Scientist: The target is the thiamine biosynthesis protein ThiS from Gammaproteobacteria: MATVAQIYINGESQQLESNVTLAHLLNELGLAGKRLAVELNQEIVPRSTYAEVVLEADDRIEIVQAIGGG

The starting design is a nanobody of 122 residues: QVQLVETGGGLVQAGGSLRLSCAASGNDIIVLTMGWYRQAPGKQRELVAAISRSGNAKYADSVQGRFTISRDNAKNAVYLQMNSLTPEDTAVYFCNALAFLLDADGEVDDYWGQGTQVTVSS

How does it sit on the target?

Colleague: The prediction gives it no reliable placement. Every structure and effect on binding here comes from computation rather than experiment. Residues are numbered sequentially along each chain, not by an antibody scheme, and each mutant is compared with the parent, the best design so far.

Scientist: What does N56→W do in CDR2?

Colleague: It gives a far better predicted binder, which becomes the parent. The nanobody now has a defined pose, with W56 lying against target N41, Q42 and R60 and making a backbone hydrogen bond to Q42. The broad indole probably offers these polar side chains a surface that asparagine is too small to supply.

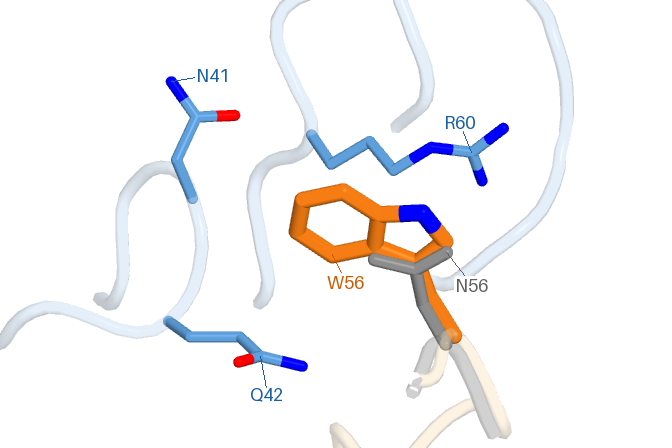
N56→W beside target N41, Q42 and R60, with the old side chain gray, the new one orange and target residues blue. Each close-up shows one of several predicted models, with close polar atoms joined by dashes; only those that persist from model to model count as bonds in the text.

Scientist: And S52→H/A57→V/G106→E?

Colleague: That mutant scores far below the parent and has no dependable pose. In the parent, S52 hydrogen-bonds to target E62, while A57 and G106 only graze target Q42 and R35, respectively. Losing the serine's bond is a plausible cause, though the substitutions cannot be separated.

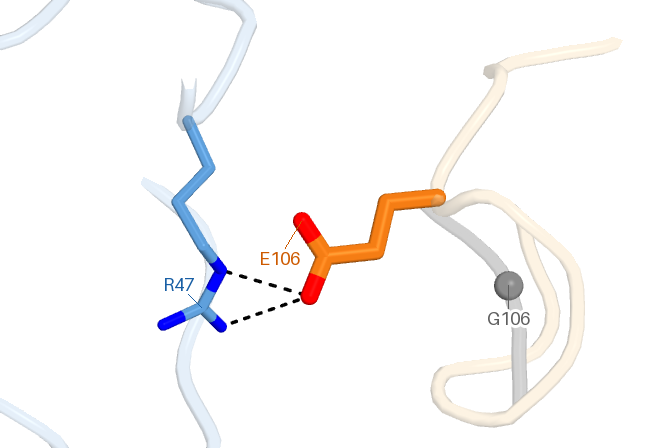
G106→E with target R47.

Scientist: How does I30→K/D105→P fare?

Colleague: It is predicted to be strongly deleterious, and the placement becomes uncertain. The parent's I30, in CDR1, rests on target V64, and D105, in CDR3, brushes target R35. Lysine would bring charge to a nonpolar contact, and proline could distort the loop; either might be responsible.

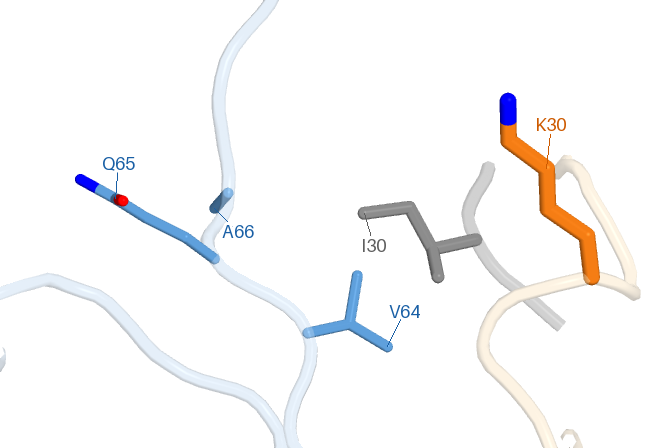
I30→K laid onto the parent's pose, with target V64, Q65 and A66.

Scientist: What about L32→Y/S52→R?

Colleague: This is a far poorer predicted binder, with no settled pose. The parent's L32 sits against target E39 and V64, and S52 against target E62. Arginine might seem a natural partner for that glutamate, but both replacements are larger and may crowd the interface.

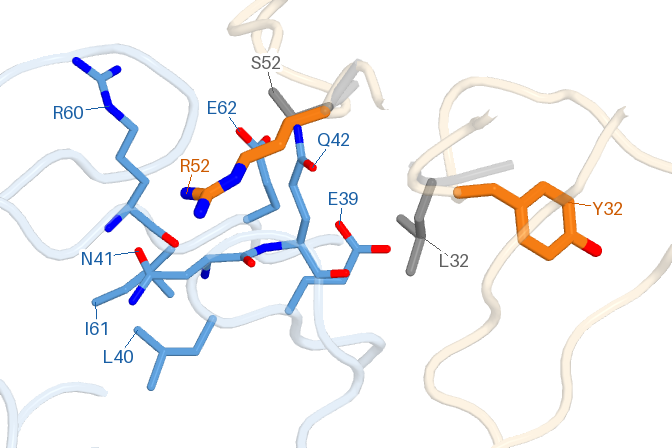
L32→Y/S52→R laid onto the parent's pose, with target residues including E39, Q42 and E62.

Scientist: What happens with W56→N/L98→I/F100→L?

Colleague: It scores far below the parent. N56 keeps the backbone bond to target Q42 and the contact with R60, but no longer packs against N41 or Q42. I98 still meets target I44, and L100 target A37 and A66, although binder L102 loses its backbone bond to target R35. Given tryptophan's earlier effect alone, its removal is the likeliest cause.

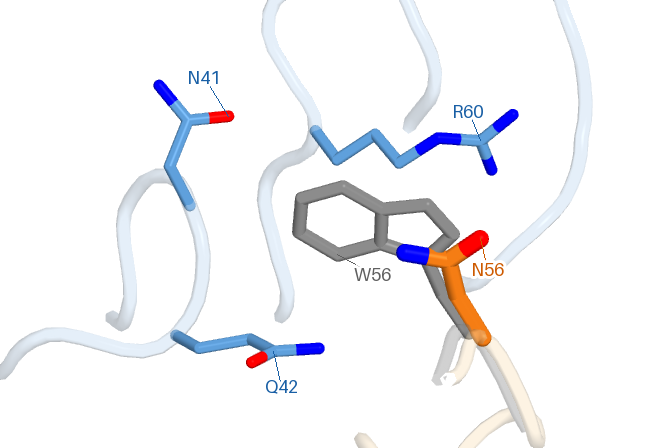
W56→N with target N41, Q42 and R60.

Scientist: And L32→D/A50→V/G106→Y?

Colleague: The combination is predicted to be highly deleterious, leaving no trustworthy pose. Aspartate would put a negative charge beside target E39, where leucine packs in the parent. Valine adds bulk where A50 makes a backbone bond to target Q42, and tyrosine replaces a flexible glycine near target R35. Any of these could contribute.

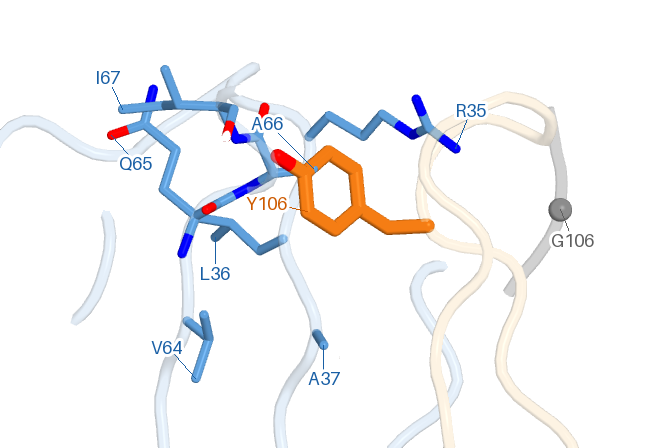
G106→Y laid onto the parent's pose, with target residues including R35, A37 and A66.

Scientist: How about L32→V/S52→R/K58→R?

Colleague: It is a much poorer predicted binder and cannot be placed reliably. Valine shortens the side chain reaching target E39 and V64, R52 removes the hydroxyl bonded to target E62, and R58 alters a contact with target Q42. Their individual costs are unknown.

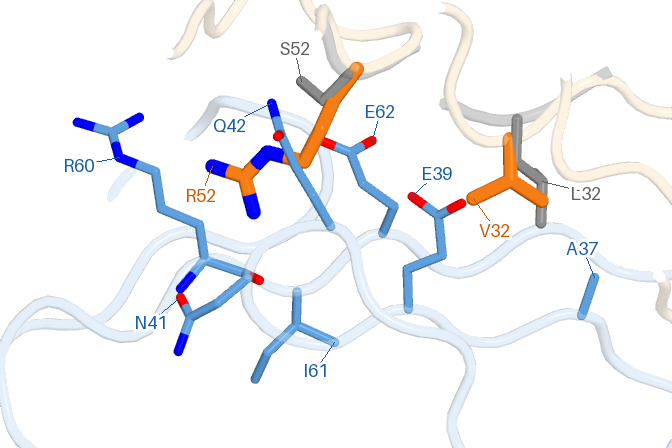
L32→V/S52→R laid onto the parent's pose, with target residues including A37, E39 and E62.

Scientist: What comes of L32→M/A104→D?

Colleague: This mutant scores far below the parent, again without a clear pose. Methionine is nonpolar but lacks leucine's branched shape against target E39 and V64. A104 bonds to target R35 through its backbone, so an acidic side chain there need not gain a salt bridge.

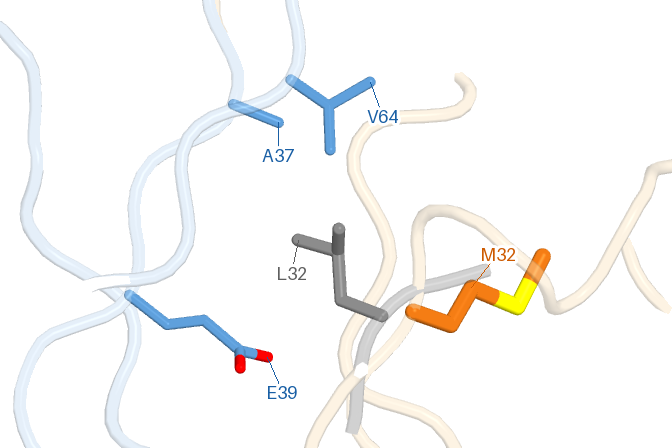
L32→M laid onto the parent's pose, with target A37, E39 and V64.

Scientist: And L32→H alone?

Colleague: It is predicted to be strongly deleterious. Replacing the leucine that meets target E39 and V64 is by itself enough to unsettle the pose. The site seems to prefer leucine's shape and nonpolar character, which also fits the tyrosine, aspartate, valine and methionine mutants, though those carry other substitutions.

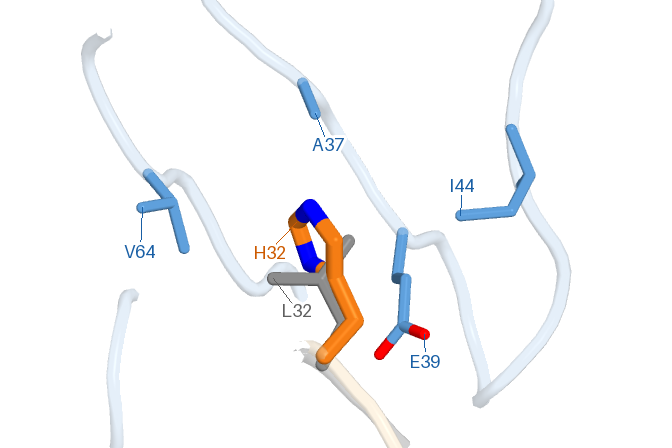
L32→H with target A37, E39, I44 and V64.

Scientist: What does K58→I/A104→L give?

Colleague: A poorer predicted binder. I58 lies against target Q42 as lysine does, and L104 retains the backbone bond to target R35, so the contacts do not explain the decline.

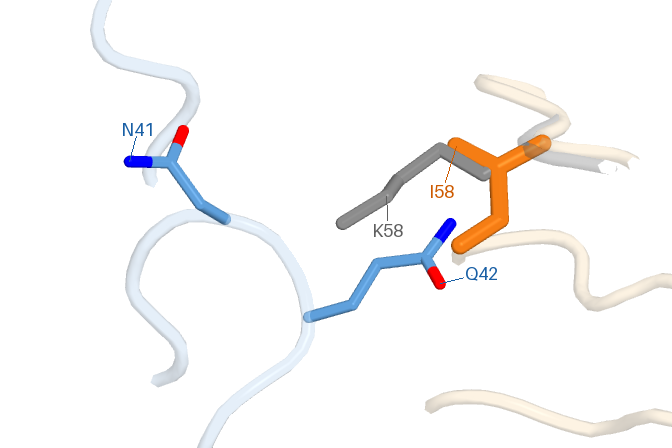
K58→I with target N41 and Q42.

Scientist: How does L101→G compare?

Colleague: It is predicted to be neutral, and the parent stays. The backbone bond from position 101 to target R35 fades to a marginal contact, and binder V108 comes away from target A37. Neither interaction appears essential here.

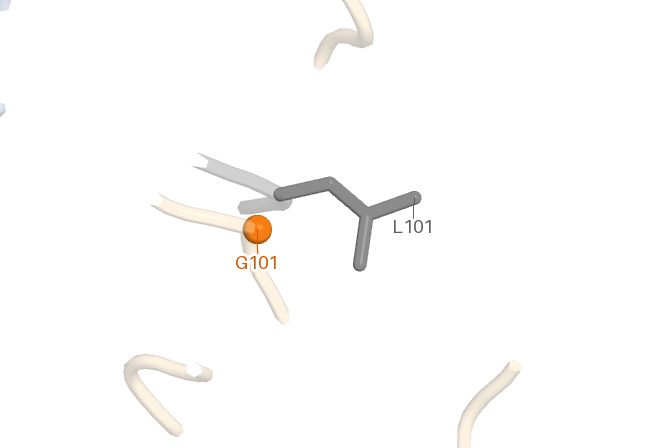
L101→G, with no target residue close enough to draw.

Scientist: And A104→W?

Colleague: It scores about level with the parent and is not kept. Tryptophan only skims target R35, where alanine makes a backbone bond. The large ring apparently finds little to pack against.

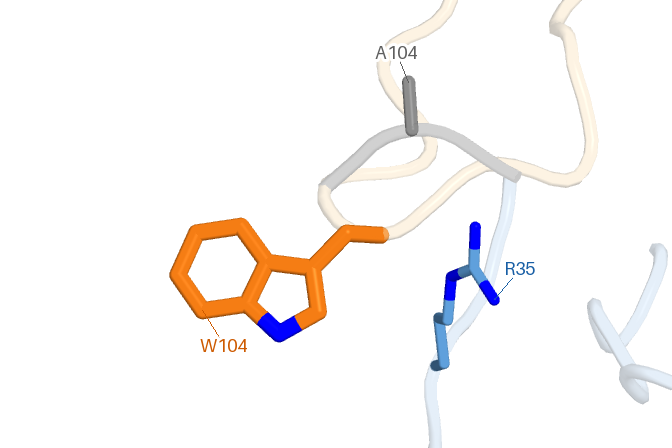
A104→W with target R35.

Scientist: What about A57→V/F100→Y/L102→F?

Colleague: That scores below the parent. Position 57 still hardly reaches target Q42, and Y100 keeps the contacts with target A37 and A66. F102 stays on target A66 and adds I67, but loses the backbone bond to R35. The extra packing may not repay that loss, though no substitution is isolated.

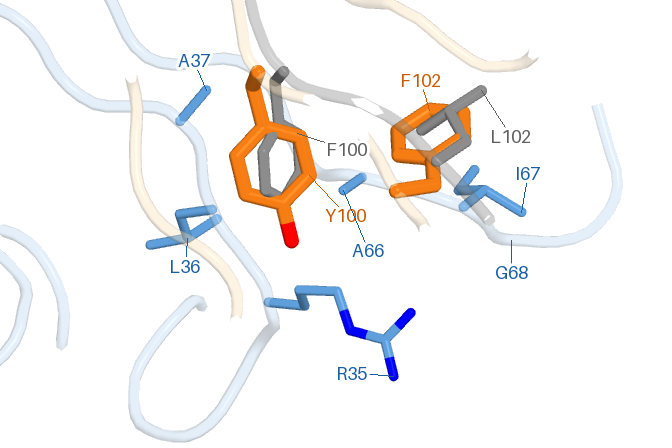
F100→Y/L102→F with target residues including R35, A37, A66 and I67.

Scientist: How does F100→L/A104→G fare?

Colleague: It is a better predicted binder and becomes the parent. L100 keeps target A66 but gives up A37, as does binder V108 its own A37 contact, while G104 preserves the backbone bond to target R35. These contacts do not account for the gain. Smaller residues might let CDR3 settle more comfortably, but neither substitution can take the credit alone.

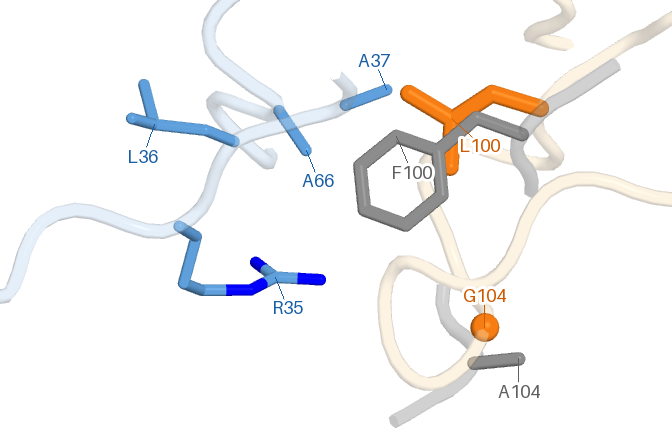
F100→L/A104→G with target R35, L36, A37 and A66.

Scientist: And W56→Y/A57→H/K58→H?

Colleague: This is predicted to be severely deleterious, with no convincing placement. All three parent residues lie by target Q42, and W56 also covers target N41 and R60. Tyrosine may be too small to stand in for tryptophan, or the histidines may disturb the same patch.

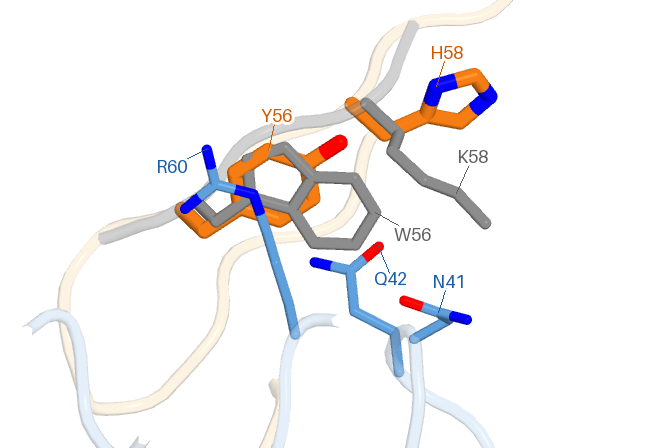
W56→Y/K58→H with target N41, Q42 and R60.

Scientist: What happens with I51→L/L100→V/D105→E?

Colleague: It scores far below the parent. Position 51 remains at the edge of target Q42, while V100 loses target A66 and only brushes A37. E105 exchanges a faint contact with target R35 for a backbone bond to R47, and binder L98 and V108 gain target E39 and A37, respectively. Lost packing at position 100 may matter, but new contacts evidently guarantee nothing.

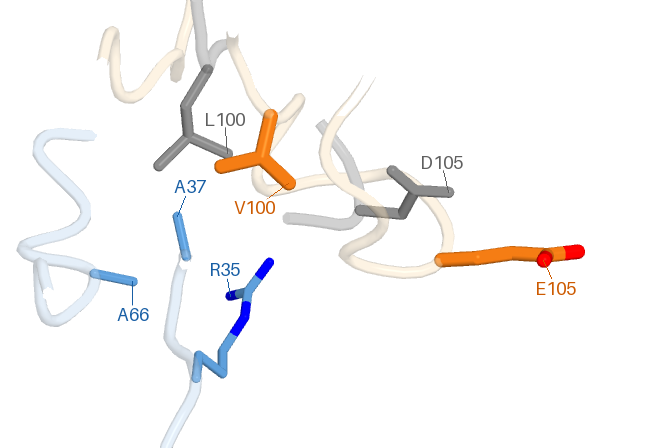
L100→V/D105→E with target R35, A37 and A66.

Scientist: How about D28→G/I29→F/V108→M?

Colleague: It is predicted to be beneficial, and all three substitutions pass into the new parent. Where V108 meets only target I44, M108 spans A37, V38, E39 and I44. Binder I30 gains target A66 and binder L32 gains target A37 and V38, while L100 leaves target A66. Positions 28 and 29 make no lasting target contact before or after. Methionine's flexible reach across the target's strand is the most visible explanation, but those CDR1 substitutions could help by reshaping their loop.

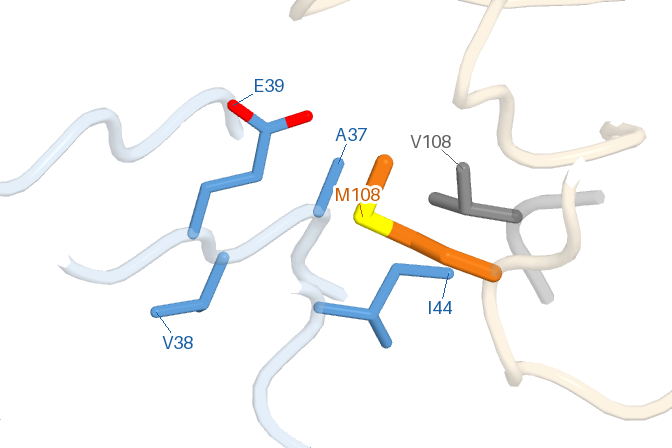
V108→M with target A37, V38, E39 and I44.

Scientist: And E107→D?

Colleague: It is a far poorer predicted binder. E107 lies against target R47 and hydrogen-bonds to its backbone, whereas D107 scarcely reaches it. Binder L32 also loses target V38. The charge is unchanged, so glutamate's extra methylene probably supplies the length the bond needs.

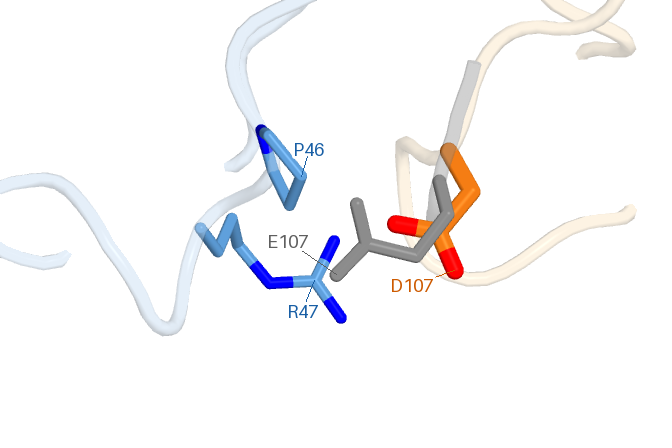
E107→D with target P46 and R47.

Scientist: Which design is best overall?

Colleague: The one carrying D28→G/I29→F/N56→W/F100→L/A104→G/V108→M, which scores far above the start and has a confidently predicted interface: QVQLVETGGGLVQAGGSLRLSCAASGNGFIVLTMGWYRQAPGKQRELVAAISRSGWAKYADSVQGRFTISRDNAKNAVYLQMNSLTPEDTAVYFCNALALLLDGDGEMDDYWGQGTQVTVSS

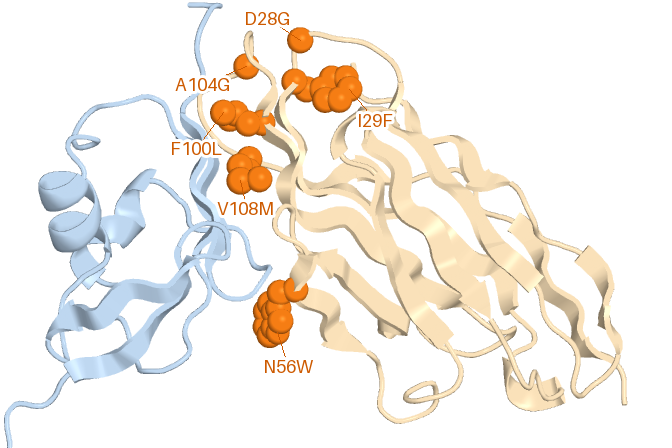
The final complex, with the target pale blue, the binder pale orange and side chains that differ from the start as orange spheres.

Scientist: So what does this target want from a binder?

Colleague: In CDR2, the predictions favor tryptophan at 56, against target N41, Q42 and R60. Nearby, the small hydroxyl side chains of binder S52 and S54 hydrogen-bond to target E62, while binder A50 and K58 meet target Q42. Binder T33, in CDR1, adds hydrogen bonds to target E39.

They also favor nonpolar side chains over the target surface formed by A37, V38, E39, I44, V64 and A66. Leucine at binder position 32 has the clearest support, accompanied by I30, L98, L100 and M108. At binder position 107, they favor a glutamate long enough to reach the backbone of target R47. CDR3 bonds to target R35 through backbone atoms, and binder positions 101 and 104 each tolerate a very different side chain.

The clearest things to avoid are histidine at 32, aspartate at 107 and a return to asparagine at 56. Bulky residues at 52, lysine at 30 and the other replacements at 32 also look unfavorable, although those predictions come only from combined substitutions.